# Reading a nanobody interface on a cupin domain, swap by swap

Target, a cupin domain-containing protein from Trebonia sp.: MSGRAVLCDGEGIQSGLSRFTEVTGPVQWTLPGRETFLVLEGAARIEIDDGQVLELTAGDIASLPAGARTTWYLTTPFKEFWVIASAA

Starting binder, a nanobody: QVQLQESGGGLVQAGGSLRLSCAASGGTSSIKVMAWFRQAPGKAREFAAGILVDSGLIDYEDSVKGRFTISRDNAKNTMYLQMNSLKPEDTAVYYCAAARGNPLHLNVIYPKVDYWGKGTQVTVSS

A model of the two together, with the target as the first chain:
């Protein structure tokens, strides 16, 4: 397995590395479970449907709740390590 | 009904290049993700590269980063994979995949893939 790992097999936990090299617009993401993540490279502005805004750069950690409807504005290249915990 | 048709596979010597195409037809307006997966002999099908249709967000598996380039032509509903500096380890059946969901983490979409192509063989000789 290269640099991407999925740790969850039947316990409701997934994790991995994601790397984003190009975007032309914002990414809408509704969380299937609580996502805790570390920004490794680049930056993200994350707008949450309750009005909250996060502005994150490399080294920052955040956690977003299951069901949150989010819009991500990425400064690429963007890389993150993430863990999603969901019921399953 | 969405249909995916791959082309461009073949036999190539190590260090060479191939360009794969995946044409999408049918109700393609529902597609939000297109991706390439590959399956080497005796191994599981694995994500290689993916693109979000609306944002153009692109992700690559680490083993292909810097050698493969994914792109998409919206007018033709066609996705491409430019594969450079090919290695024998890249030998696999390459599958086009599409999904209606809009996942941020493209590398874990395998259970959520809605449509698969039939695959195209890529063989890299040493």
């Amino acid at each position: 397995m290269s640099g991407r790992a999925v740790l969850c097999d039947g316990e409701g936990i997934q994790s991995g590395l994601s790397r984003f090299t190009e975007v032309t617009g914002p990414v809408q993401w509704t969380l299937p479970g609580r996502e805790t993540f570390l920004v490794l490279e680049g930056a993200a502005r994350i707008e949450i449907d309750d009005g909250q805004v996060l502005e994150l750069t490399a080294g920052d950690i955040a956690s977003l709740p299951a069901g949150a409807r989010t819009t991500w504005y990425l400064t690429t290249p963007f890389k993150e390590f993430w863990v999603i915990a969901s019921a399953a | 009904q969405v249909q995916l048709q791959e082309s461009g596979g073949g036999l190539v010597q190590a260090g060479g290049s191939l360009r794969l195409s995946c044409a999408a037809s049918g109700g393609t307006s529902s597609i939000k993700v297109m991706a390439w997966f590959r399956q080497a002999p005796g191994k599981a099908r694995e994500f290689a590269a993916g693109i979000l249709v609306d944002s153009g967000l692109i992700d690559y598996e680490d083993s292909v980063k810097g050698r493969f380039t994914i792109s998409r032509d919206n007018a033709k509903n066609t996705m491409y994979l430019q594969m450079n500096s090919l290695k024998p380890e890249d030998t696999a059946v390459y599958y086009c995949a599409a999904a209606r969901g809009n996942p941020l983490h493209l590398n874990v979409i395998y259970p959520k893939v809605d449509y698969w192509g039939k695959g195209t063989q890529v063989t890299v000789s040493s």

Numbers count straight along each chain, not by an antibody scheme. Everything below, poses and rankings alike, was computed by structure prediction; none of it was measured at the bench.

## The site

The nanobody sat on a strand face of the target with two loops. In the starting model, CDR2 ran beside target residues T21 to G25. Its S55 and I58 made backbone hydrogen bonds there, while L52 and L57 covered V27 and its neighbors. Next to them, the binder's D59 and D62 faced the target's R19, a positive charge.

CDR3 covered the greasier part. Its L104 lay against F20, V27, W29 and W72, H105 hydrogen-bonded to S18, E35 and W82, and V108 touched V6 and W82. N102 and N107 reached the target's backbone at Q28 and L17.

Each variant below is compared with the working design, meaning the best one so far.

## The tip of CDR3

The first variant was N102I/P103Q/L104M. With those swaps in, the working design was predicted to remain the better binder of the target. N102 had hydrogen-bonded to the backbone of Q28, P103 had only grazed W29, and L104 had covered the greasy patch. The new model gave no dependable placement for any of the three. N102I certainly gave up a polar side chain where one had been in use, which may have contributed. The starting design stayed in place.

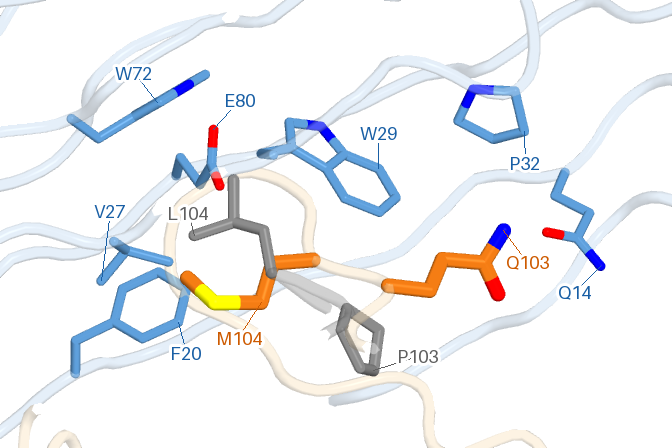
L104M and P103Q (orange) over the old side chains (gray), with target residues including W29, P32 and W72 in blue; the variant is laid onto the earlier design's pose. Here and below, any dashes link polar atoms that lie close in one sampled model; the description keeps to bonds found in a majority of the models.

## The CDR2 turn beside T24 and G25

S55I/N102G came next: a much worse binder, by prediction. S55 had paired with T24 and G25 through its backbone and rested on G25, and N102 had held the backbone of Q28. Neither contact could be read with confidence afterward. Glycine has no side chain to replace the asparagine's hydrogen bond, a plausible part of the loss, though S55I was there too. The working design was unchanged.

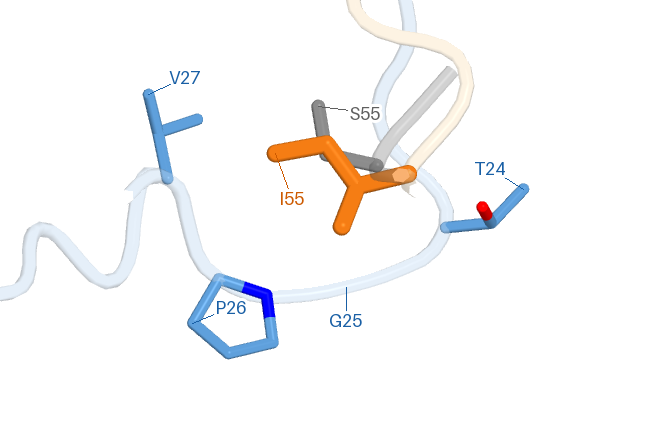
S55I beside target residues T24, G25, P26 and V27, laid onto the earlier design's pose.

The following variant was S55Q/G56R/P103W. It was predicted to bind the target far more avidly than the working design, so all three swaps were carried forward. Q55 kept a backbone hydrogen bond to T24 but lost the pairing with G25. R56 lay along G25 and P26 and hydrogen-bonded to the backbone of P26. W103 now covered W29, P32 and I84, where proline had hardly made contact. There were costs: D62 lost its salt bridge with R19, and Y60 its backbone bond there. A broad aromatic suits a greasy patch like this one, but this variant alone can't divide the credit.

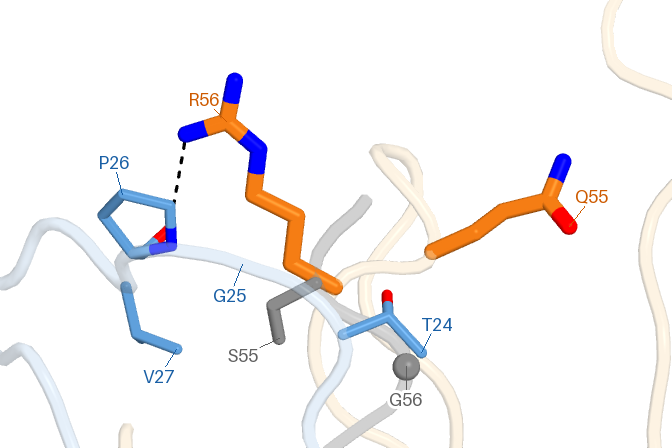
G56R and S55Q near target residues T24, G25, P26 and V27.

## The greasy patch and the R4 edge

Then L104I/N107F. Relative to the working design, it was predicted to be a far poorer binder. L104 had been touching F20, V27, W29 and W72, and N107 had been lying against R4. No trustworthy contacts came back at either position. Isoleucine is as greasy as leucine but branched differently, while phenylalanine drops asparagine's polar group; either change might have mattered. Neither was kept.

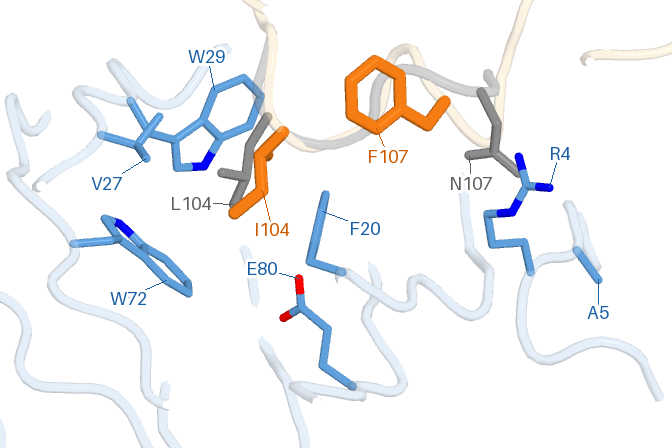
L104I and N107F, with target residues including R4, F20, V27, W29 and W72.

R56Y/L104D kept one swap in each loop. Think of the pair as a severe downgrade to predicted binding. R56 had been hydrogen-bonding to the P26 backbone, and L104 was still on its patch of F20, V27, W29 and W72. The model lost its grip on both. An aspartate's charge is a poor match for greasy and aromatic neighbors, so L104D is a reasonable suspect, without proof that it acted alone. The working design carried on with R56 and L104.

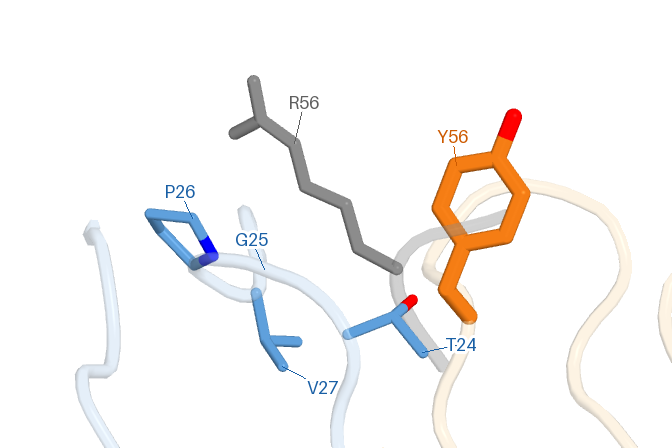
R56Y beside target residues T24, G25, P26 and V27.

With D59E/L106I/V108P, the working design was again expected to be the better binder, this time by a wide margin. D59 had formed a salt bridge with R4, and V108 had rested on V6 and W82; L106 had no steady contact with the target. The swapped positions had no reliable pose. D59E keeps the negative charge, so loss of charge can't be the explanation. Proline restricts a backbone, which may have disturbed CDR3. All three swaps were dropped.

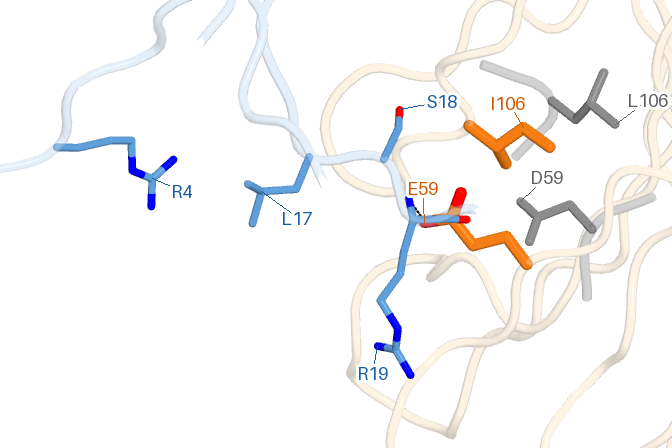
D59E and L106I, with target residues R4, L17, S18 and R19.

L52V/L57Q/N107T: a far worse binder, as modelled. Before the swaps, L52 only skimmed V27, L57 covered F20, and N107 lay against R4. Afterward, none of these positions could be placed with confidence. Glutamine puts a polar group where leucine had met an aromatic ring, and that mismatch may have been part of the trouble. The working design kept its original residues at all three.

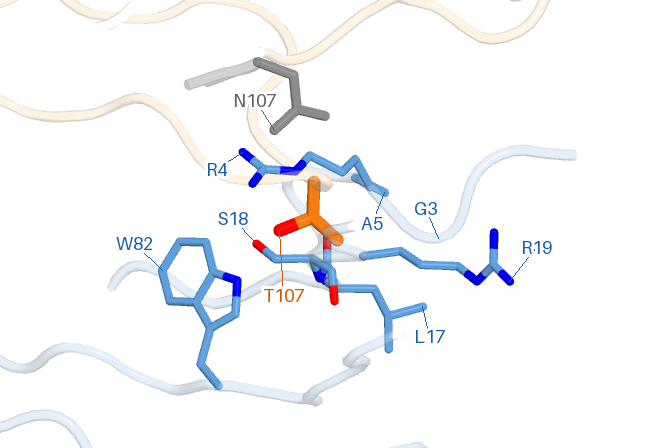
N107T near target residues including R4, L17, R19 and W82, laid onto the earlier design's pose.

I58L/L104A was likewise predicted to bind far less avidly than the working design. I58 had paired with E22 through its backbone and rested its side chain there, while L104 had its usual four partners. Those contacts were no longer dependable in the model. Alanine is much smaller than leucine and would cover less of the greasy patch, a likely but unisolated contributor. Neither swap went forward.

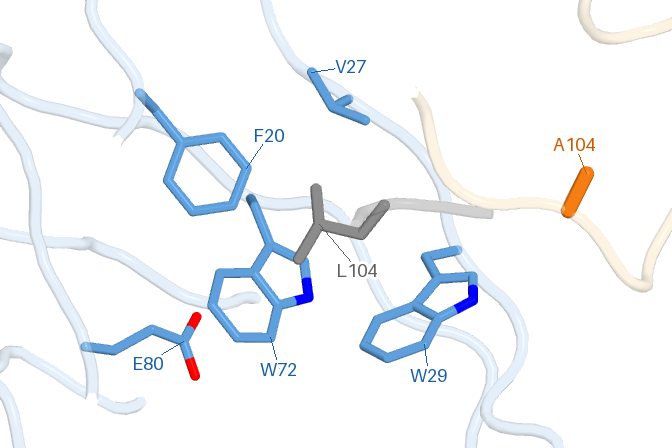
L104A among target residues F20, V27, W29, W72 and E80, laid onto the earlier design's pose.

## Both loops around W29

R56S/W103L/L104M gave a clearer picture. Relative to the working design, it was a far poorer binder in the predictions, yet its pose held. S56 kept the backbone pairing with T24 but lost the contacts with G25 and P26. L103 merely brushed W29, and its hold on P32 and I84 was gone. M104 kept every partner L104 had and added L74, so lost contact at 104 doesn't explain the drop. The smaller, non-aromatic side chain at 103 may be part of it. The working design stood.

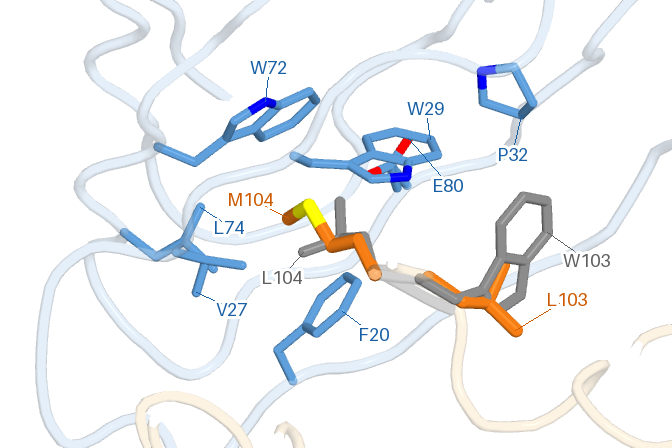
L104M and W103L, with target residues including W29, P32, W72 and L74.

For I58V/D59T/L104Y, think of a steep downgrade to expected binding. I58 had been on E22, D59 in its salt bridge with R4, and L104 on the greasy patch. No firm contacts could be assigned to the replacements. Threonine can't form the salt bridge that aspartate made with R4, which offers one possible reason among three changes. The swaps were set aside.

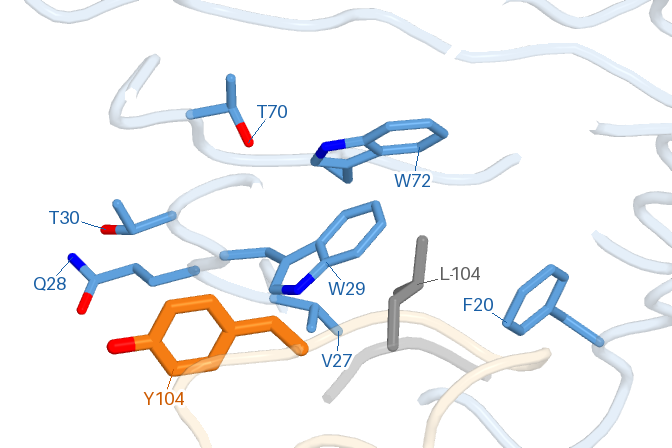
L104Y near target residues including F20, W29, T30 and W72, laid onto the earlier design's pose.

Had L52F/R56Q/L57F gone ahead, the predictions say the working design would have outperformed it by far. L52 had made only slight contact with V27, R56 had held G25 and P26, and L57 had covered F20. The model could not settle any of the new side chains. Both phenylalanines are greasy, so polarity isn't the issue there; their extra bulk might be. L52, R56 and L57 remained.

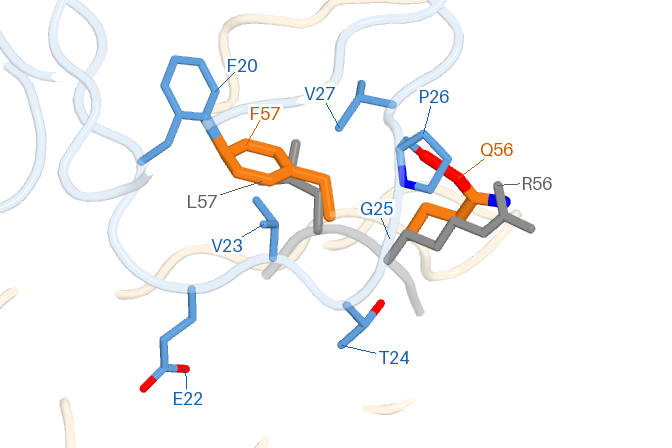
R56Q and L57F, with target residues including F20, V23, G25 and V27.

R56H/L57T: another far worse binder, in the model's estimate. R56 had still been on G25 and P26, and L57 on F20. Neither interaction survived in a form worth trusting. Threonine is smaller and more polar than leucine, so it should cover F20 less well, though R56H changed at the same time. The working design didn't move.

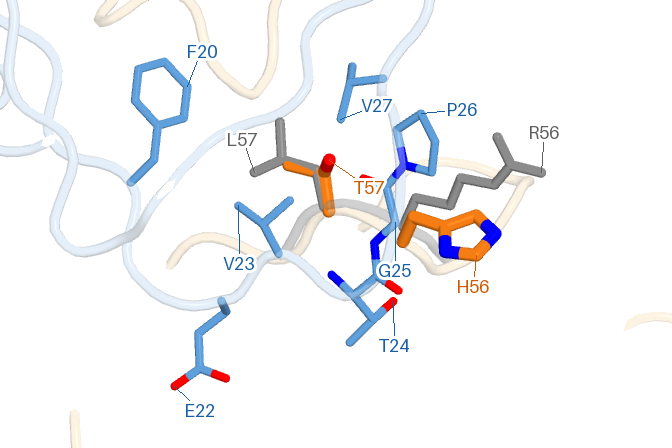
R56H and L57T near target residues including F20, V23, G25 and P26, laid onto the earlier design's pose.

## Positions 55 and 56

Q55S/R56G put the starting residues back at both positions. It was predicted to bind the target more avidly than the working design, and it became the new one. R56's contacts with G25 and P26 disappeared, as did L104's with V27. In return, S55 regained backbone pairing with T24 and G25, I58 paired with T21, and L57 reached V23 and V27. Backbone pairing with small residues may simply have been worth more here than a long side chain's contacts. P103W was now the only difference from the start.

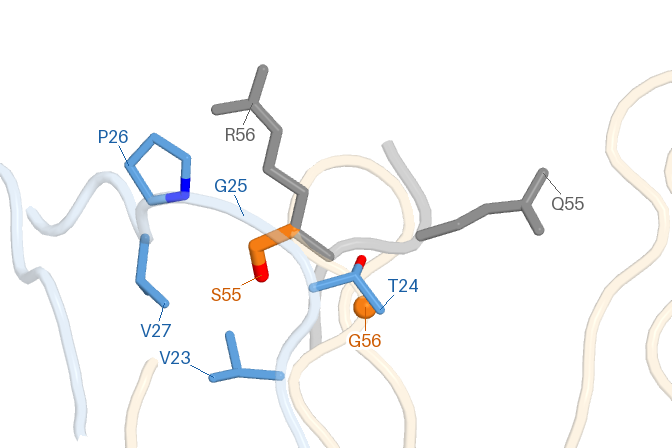
R56G and Q55S beside target residues V23, T24, G25, P26 and V27.

## CDR3 from Q28 to V6

N102L/L104M was next. Relative to the working design, it was predicted to be a far poorer binder of the target. N102 had been touching Q28 and W29 only lightly, and L104 had rested on F20, W29 and W72. The model offered no secure pose for either replacement. The old contacts don't explain so large a drop, especially at N102. Both residues stayed as they were.

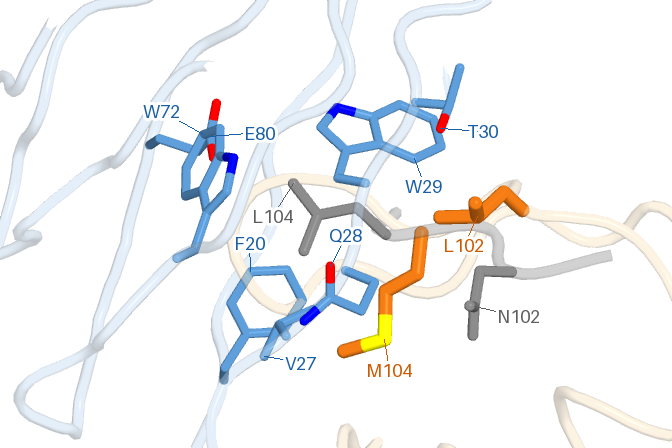
L104M and N102L, with target residues including F20, Q28, W29 and W72, laid onto the earlier design's pose.

Think of W103S/V108A/P111R as a downgrade to predicted binding, plain rather than drastic. S103 barely reached W29 and lost P32, while A108 kept W82 but let go of A5 and V6. R111 gained a salt bridge with D9, and N102 recovered its bond to the Q28 backbone. Meanwhile, D59 lost its salt bridge with R4. Serine and alanine are both smaller than what they replaced, and the lost greasy contact may have outweighed the new charge pair. The swaps were not adopted.

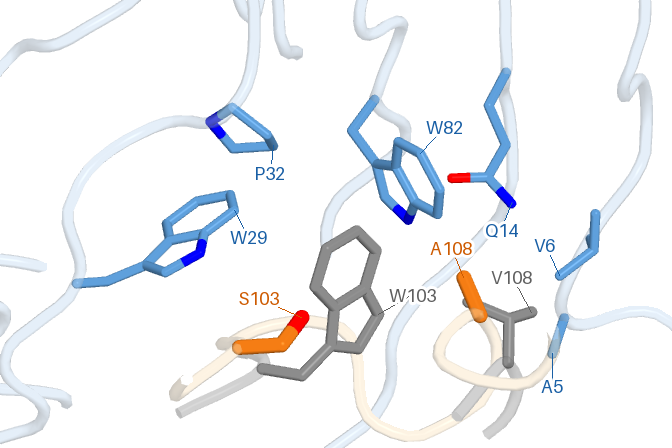
V108A and W103S, with target residues including A5, V6, W29, P32 and W82.

With L52R/L57F/N102L, the working design was forecast to be much the better binder. L52 and N102 had made only light contacts, but L57 had covered F20, V23 and V27. Nothing at the swapped positions could be placed reliably. L52R brings a positive charge close to greasy V27, a possible cause that can't be separated from the other two. The working design was kept.

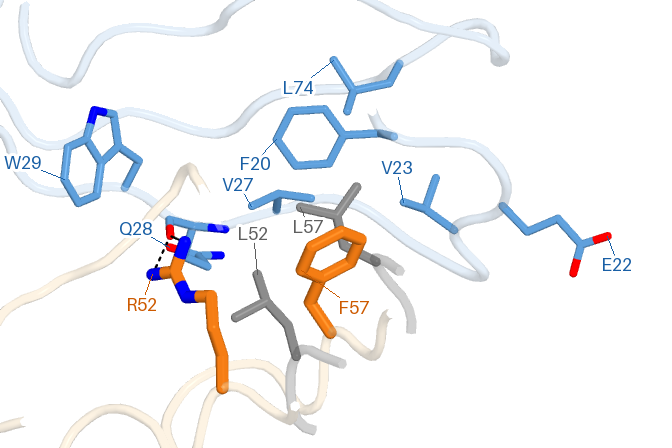
L57F and L52R, with target residues including F20, V23, V27 and W29.

The best design overall was therefore the start plus P103W: QVQLQESGGGLVQAGGSLRLSCAASGGTSSIKVMAWFRQAPGKAREFAAGILVDSGLIDYEDSVKGRFTISRDNAKNTMYLQMNSLKPEDTAVYYCAAARGNWLHLNVIYPKVDYWGKGTQVTVSS

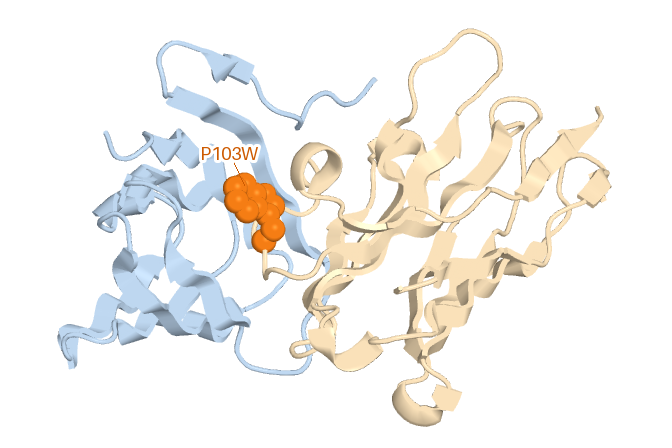
The whole final complex, with the target in pale blue, the binder in pale orange and the side chain that differs from the start as orange spheres.

## What this target wants from a binder

Above all, the predictions favor a large aromatic at 103, over W29 and P32. The final design differs from the start only by P103W and was predicted to be far better, so that swap earns the credit. Leucine and serine there came out behind tryptophan, though always with other changes.

At 104, they favor leucine on F20, W29 and W72. Methionine, isoleucine, alanine, tyrosine and aspartate all lost ground, but never alone, and methionine could keep the contacts. Leucine also looks safest at 52 and 57, and valine at 108, with the same caution.

In CDR2, serine at 55 and glycine at 56 suit the backbone pairing with T24 and G25, though they were restored together. Isoleucine at 58 and aspartate at 59 are worth keeping; the acid faces R4, and even glutamate was in a losing set. Asparagine at 102 and 107 is the cautious choice.

Avoid charge on the greasy patch, and don't count on a new salt bridge at the edge to pay for lost contact in the middle. H105 and D62 make polar contacts in the final model but were never varied, so their importance remains untested.